Substitutions in an antibody against a PemK/MazF family toxin

The target is a bacterial type II toxin-antitoxin system PemK/MazF family toxin: MPRRHRTLISRGEIWDADIPGVGKHPVVVITRDSALTLVTSVVCVLITSSVHGHVAEVEVGREEGLDRASSANCDNIFTLPKTVLTRRRGRLGPSKSVELDRALMVALGLA

The starting antibody Fv, with heavy and light chains each numbered sequentially, is: VH: QITLKESGPTLVKPTQTLTLTCTVSGFSLEDYSVHWIRQPPGKALEWLGVIRTSGIALYNAAFMSRLTITKDNSKNQVVLTMNNMDPVDTATYYCARNMKGYRFLDYWGQGTLVTVSS VL: DIQMTQSPSSLSASVGDRVTITCKASQDIYRLLAWYQQKPGKAPKLLIYDASNRYTGVPDRFSGSGYGTDFTFTISSLQPEDIATYFCQQGIKNHGTFGQGTKLEIK

Folding the sequences together gives this model.
């Protein structure tokens, strides 16, 4: 039975989020697409303006919908209710999506 | 309608500084990164660097010590400055637009041949 | 650094022939590979991106395939205007690494 129309969330999208205990930050959604229509919470990586060049970071900016040079720090992973995602800013393109996958493997000790 | 055009000197003496300007049309430098690439006669393409939409530049490590890339969004210009030119730097210099979502180059300028000799 | 090695360095073929050029990456680049055409005295022109996607306006005779480290570029039926040097490029690192090129001539 279809639900009411609502904004769909896809892996690699960048959203503004109200993160409990952390505050308001943009995040990139990393939950696999096959689960996103079924779950009430999503796994995200925090985006900050602190750019360190670490192997676990992915640089993001205006092309991804951010106002300034930023990084997705794959050491900062959160599970967030979809309801805290307030506005879609943009999305990672394919090159940065692959870079994110590599950064996640490093951050989690899987590579 | 989307164009990039390189302009600047075509002859430079060794040790001098090269300054090239890439003038763009049909897109905003606020929306697209622009790369500089060179090609020595009969040789492969060499990536020099990129100026991102933020105004932060990244450089090929081999050229980093003598290369500066800047831009002026309001003038639609990207500027390459390369110090201490040497005859081995003789090449055609291109600017090219970064394709959205990738690190590929979907529009290129026609290029300008820069010859470095006495 | 990611090294990109093209084969062959040059080839001659007849109009109507199927032409195949390969590109090998020194490490896994997934499908993040582009192919460019450079005619003599001209700037390169993007033909194929993301291993297999034709860029806007590129004729159907040009195709690409591959994943990981081994990639293939094909012209299904060579035309006289296809005389050029063809380059691959990896799309993973900011400093795009180009193959050394394959010069294609009509015999």

Every structure and binding outcome here comes from prediction, not from measurement.

The first mutant is heavy K100R+R103I. Heavy Lys100 grazes target Glu63, while heavy Arg103 makes a backbone hydrogen bond to target Ser95 and a salt bridge with Glu99. The pair is predicted to improve binding, and the mutant becomes the parent, the design that further substitutions build on. Arg100 packs against Glu63, Ile103 only brushes Ser95, heavy Ile56 gains contact with target His52, and light Leu32 loses its packing on Ser95. The new packing may outweigh the lost salt bridge, but this mutant cannot separate the two substitutions.

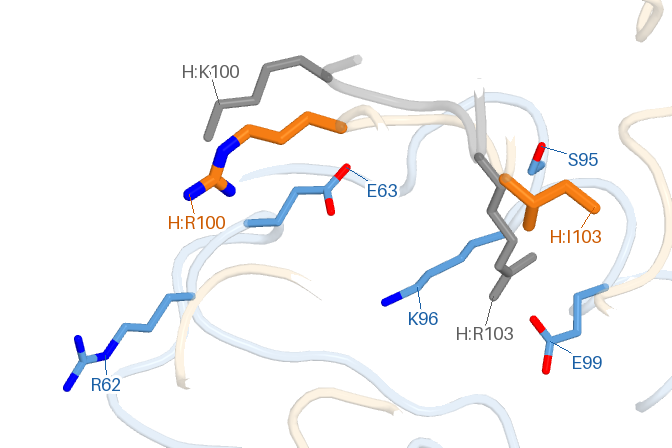
Heavy K100R+R103I near target Glu63, Ser95 and Glu99, with old side chains gray, new ones orange and target residues blue. Throughout, dashed lines are the polar contacts of just the one model drawn; the text counts only contacts that most of the models share.

Heavy R100Y replaces the arginine lying against target Glu63. The mutant is expected to be a much weaker binder, and it cannot be placed reliably on the target. A large, rigid ring probably suits this acidic spot less than a flexible, basic side chain.

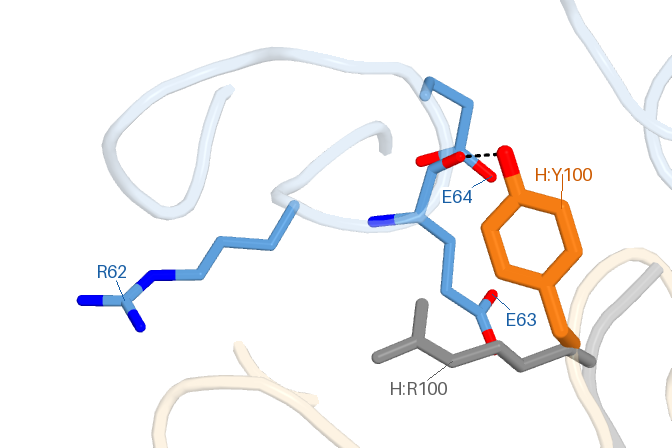
Heavy R100Y beside target Arg62, Glu63 and Glu64.

Heavy Y102W+I103S enlarges the ring resting on target Pro94 and shrinks the residue brushing Ser95. This is a far poorer predicted binder, with no dependable pose. Tryptophan may fit badly against the proline, though the serine could also be responsible.

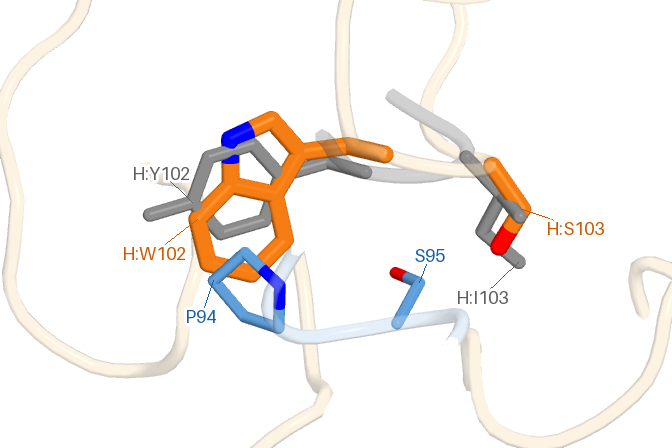
Heavy Y102W+I103S with target Pro94 and Ser95.

Light Y30D changes a tyrosine that covers target Val98. It is predicted to impair binding severely. The binding position becomes uncertain, but a short, charged aspartate is plausibly a poor partner for a hydrophobic valine.

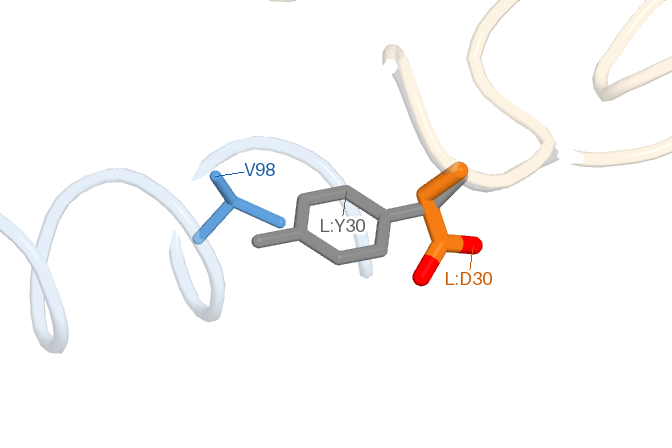
Light Y30D near target Val98, overlaid on the parent's pose.

Next comes heavy Y102W + light Q27I. The tyrosine sits on target Pro94, and the glutamine just reaches target Arg102. The mutant is expected to be a much weaker binder and yields no trustworthy complex. Two large losses now share Trp102, which makes it the likely cause, although neither isolates it.

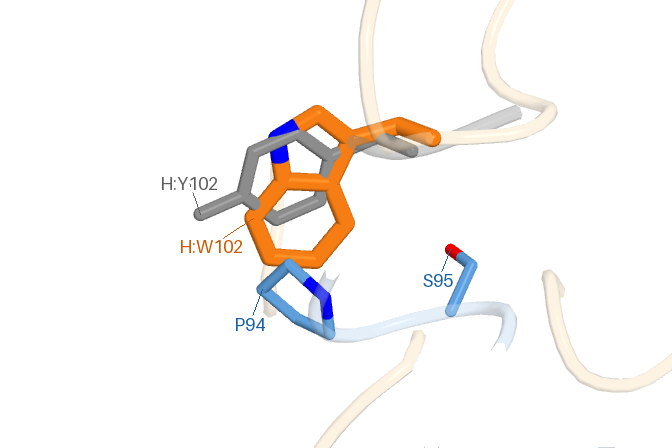
Heavy Y102W beside target Pro94 and Ser95.

Heavy R52Y removes an arginine that packs against target Glu59 and forms salt bridges with Glu59 and Glu99. The result is a far poorer predicted binder whose placement is unresolved. A bulky neutral ring probably cannot stand in for a flexible positive side chain near these acids.

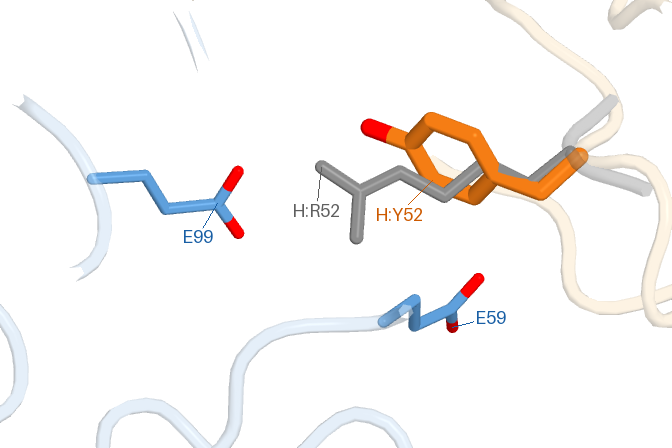
Heavy R52Y with target Glu59 and Glu99, overlaid on the parent's pose.

Heavy E30Y + light Y30A alters a glutamate salt-bridged to target Arg62 and the tyrosine on target Val98. Together they are predicted to impair binding, and no reliable pose emerges. Losing the charge pair, the hydrophobic cover or both could account for it.

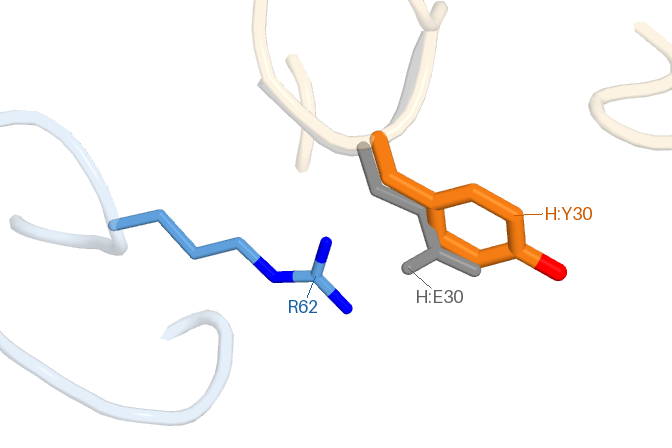
Heavy E30Y next to target Arg62.

Light L32M swaps a leucine nestled against target Pro94 and Val98. The mutant is expected to be a much weaker binder. There is no dependable structure to inspect, but since methionine is also hydrophobic, leucine's branched shape seems to matter.

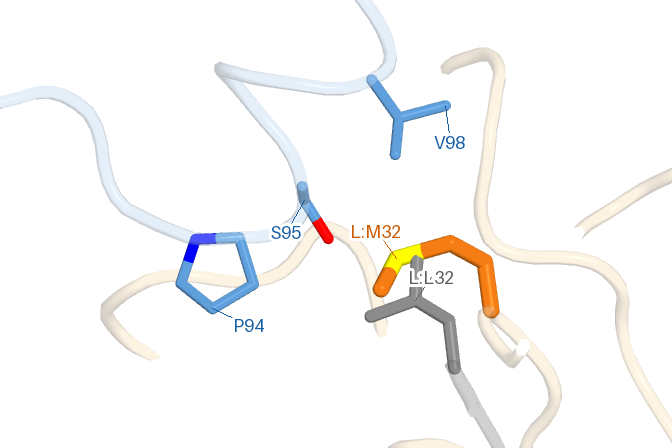
Light L32M with target Pro94, Ser95 and Val98.

Heavy T53L changes a CDR-H2 threonine in marginal contact with target Ala69. It is a better predicted binder and becomes the parent. Leu53 makes a backbone hydrogen bond to target Glu59. A leucine side chain cannot hydrogen bond, so it may act by shifting how the loop sits.

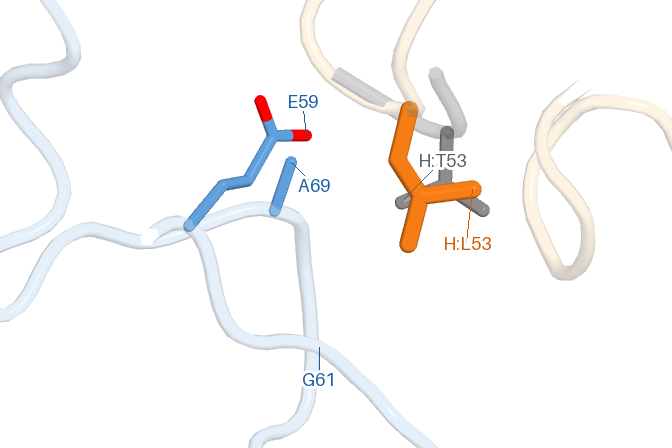
Heavy T53L among target Glu59, Gly61 and Ala69.

Light I92P replaces an isoleucine that leans on target Val98. It is predicted to impair binding greatly. Pro92 keeps that packing and adds a backbone hydrogen bond to target Arg102, but heavy Leu53 loses its bond to Glu59. The local contacts do not explain so large a drop; proline may distort CDR-L3.

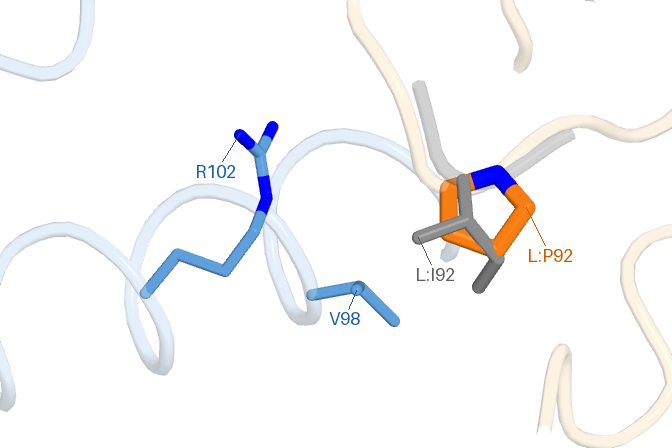
Light I92P with target Val98 and Arg102.

Heavy L53K + light Q27D changes the leucine whose backbone bonds to target Glu59 and the glutamine skimming target Arg102. This is a far poorer predicted binder, with no settled pose. Both new charges look complementary to the nearby target residues, so charge matching alone appears insufficient, and either substitution could be responsible.

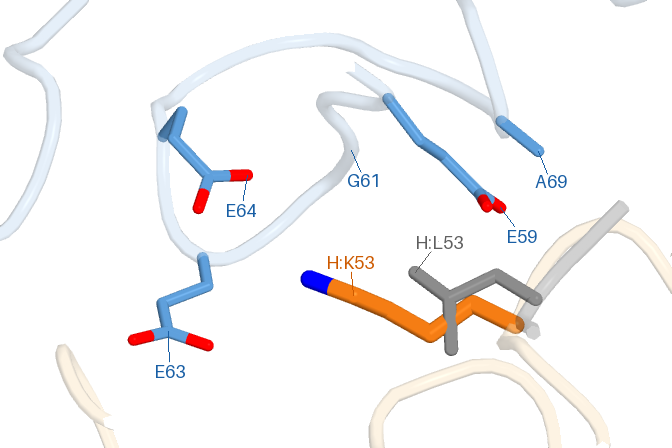
Heavy L53K near target Glu59, Glu63, Glu64 and Ala69.

Heavy R100K restores lysine where arginine packs against target Glu63. Predicted binding is essentially unchanged, and the parent keeps Arg100. Lysine now packs on Glu63 too, which suggests that the first mutant's gain owed more to R103I, although the background differs.

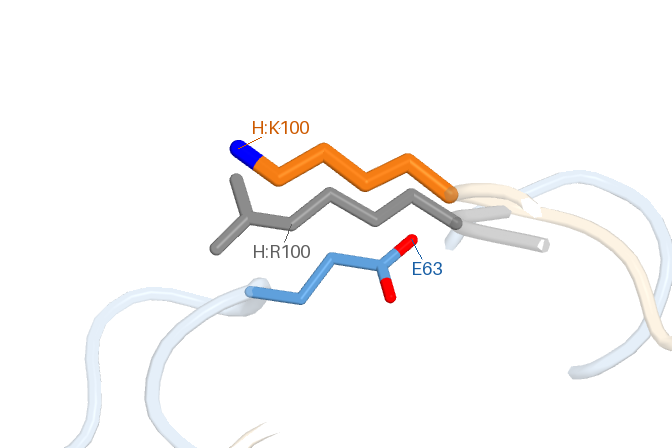
Heavy R100K beside target Glu63.

Heavy G101E adds a side chain to a CDR-H3 glycine whose backbone hydrogen bonds to target Glu63 and Ser95. The mutant is expected to be a weaker binder. Glu101 keeps both bonds, packs against target Gly93 and forms a salt bridge with target Arg91, so the contacts do not explain the loss. The loop may need glycine's small size or backbone freedom.

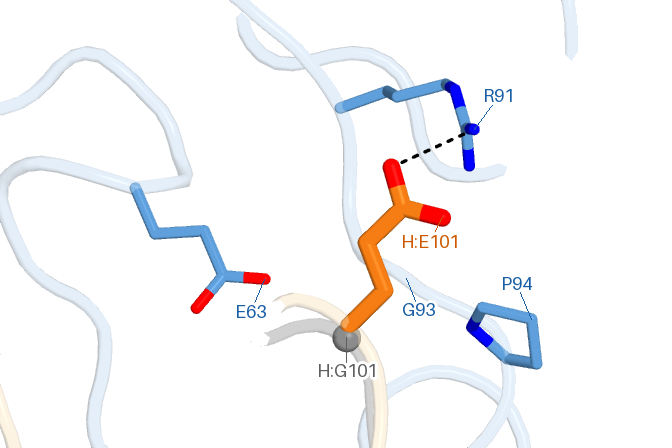
Heavy G101E with target Glu63, Arg91, Gly93 and Pro94.

Light K93S replaces a lysine pressed against target Arg102, another positive residue. It is predicted to improve binding and is carried forward. Ser93 makes no lasting target contact, so relief of charge repulsion is the likely benefit. Heavy Leu53 loses its bond to Glu59 here too, suggesting that this bond is not decisive.

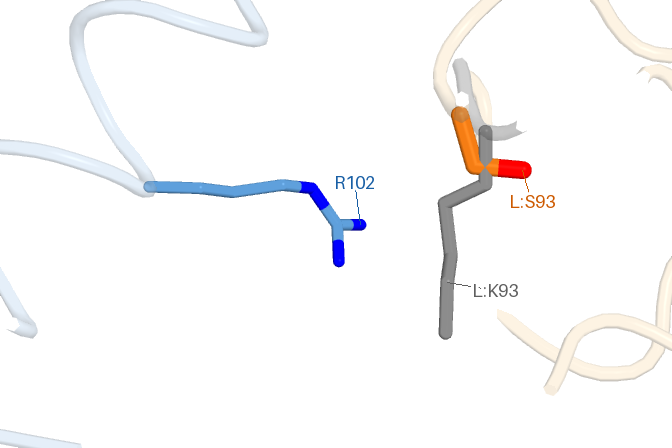
Light K93S next to target Arg102.

Heavy I103Y changes an isoleucine that, in the current parent, offers only a backbone hydrogen bond to target Ser95. The mutant is expected to be a stronger binder and becomes the parent. Tyr103 keeps that bond, packs along target Ser95, Lys96 and Glu99, and hydrogen bonds to Glu99, while heavy Leu53 regains its bond to Glu59. A broad ring with a polar tip probably suits this polar helix face.

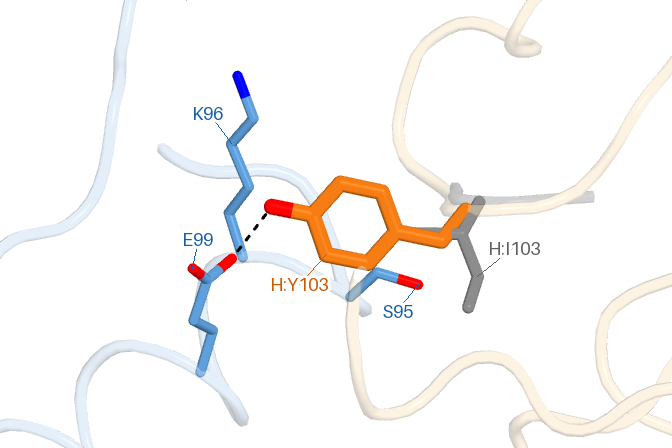
Heavy I103Y with target Ser95, Lys96 and Glu99.

Heavy R52K+R100H replaces the arginine salt-bridged to target Glu59 and the one lying on target Glu63. It is a comparable predicted binder, so the parent stays. Both new residues keep their packing, though the salt bridge disappears, as does heavy Ile56's contact with target Gly53. That bridge appears dispensable, unless the two substitutions offset each other.

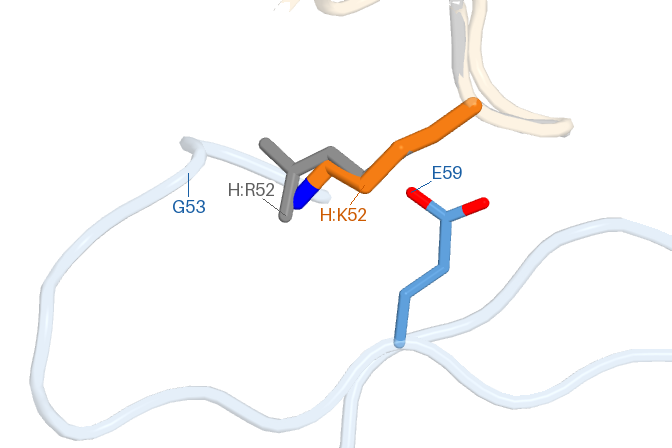
Heavy R52K near target Gly53 and Glu59.

Heavy G101V puts a branched side chain on the glycine bonded to target Glu63 and Ser95. It is predicted to impair binding sharply. Val101 keeps the Glu63 bond and touches target Pro94, but the backbone-to-backbone bond with Ser95 is lost, along with heavy Leu53's bond to Glu59. As with glutamate, a side chain here probably crowds or strains the loop.

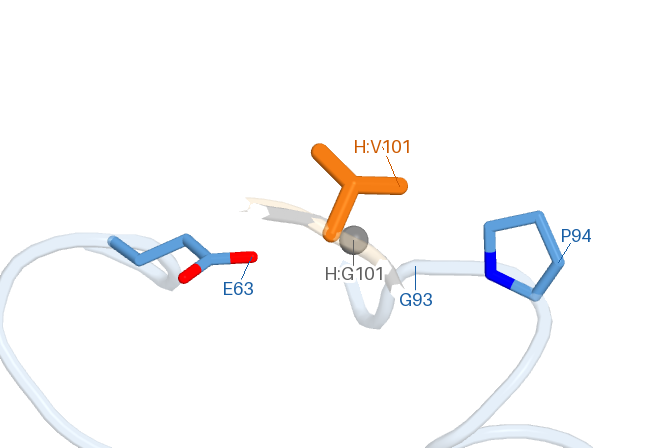
Heavy G101V with target Glu63, Gly93 and Pro94.

The best design overall carries heavy T53L+K100R+R103Y and light K93S. It has a confidently modelled interface and is expected to be a much stronger binder than the start: VH: QITLKESGPTLVKPTQTLTLTCTVSGFSLEDYSVHWIRQPPGKALEWLGVIRLSGIALYNAAFMSRLTITKDNSKNQVVLTMNNMDPVDTATYYCARNMRGYYFLDYWGQGTLVTVSS VL: DIQMTQSPSSLSASVGDRVTITCKASQDIYRLLAWYQQKPGKAPKLLIYDASNRYTGVPDRFSGSGYGTDFTFTISSLQPEDIATYFCQQGISNHGTFGQGTKLEIK

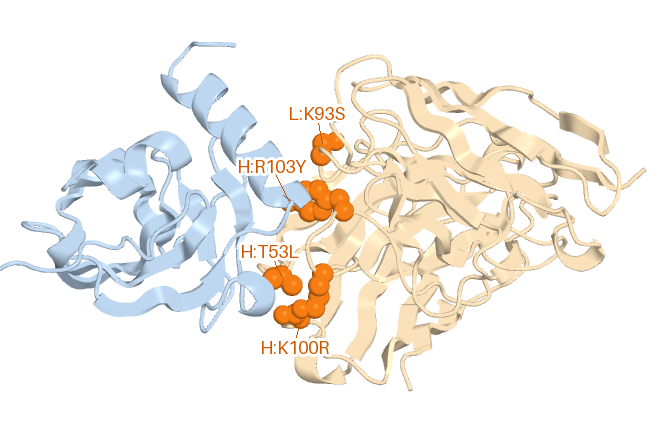
The final complex, with the target pale blue, the binder pale orange and side chains that differ from the start as orange spheres.

The predictions favor a binder that closely covers the target helix running from Pro94 to Arg102. Heavy Tyr102 sits on Pro94, heavy Tyr103 adds packing and a hydrogen bond to Glu99, and heavy Gly101 brings its backbone up to Ser95. Light Tyr30, Leu32 and Ile92 surround target Val98 with aromatic and branched hydrophobic side chains, and light 93 does better as a small neutral residue than as a positive one beside target Arg102.

Along target Glu59 to Glu63, the predictions favor leucine at heavy 53 and arginine at heavy 52 and 100, with lysine apparently tolerated at both and histidine at 100. Heavy Glu30 and Asp31 supply the negative charges that pair with target Arg62. The substitutions to avoid are tyrosine at heavy 52 or 100, glutamate or valine at heavy 101, aspartate at light 30, methionine at light 32, proline at light 92 and, probably, tryptophan at heavy 102.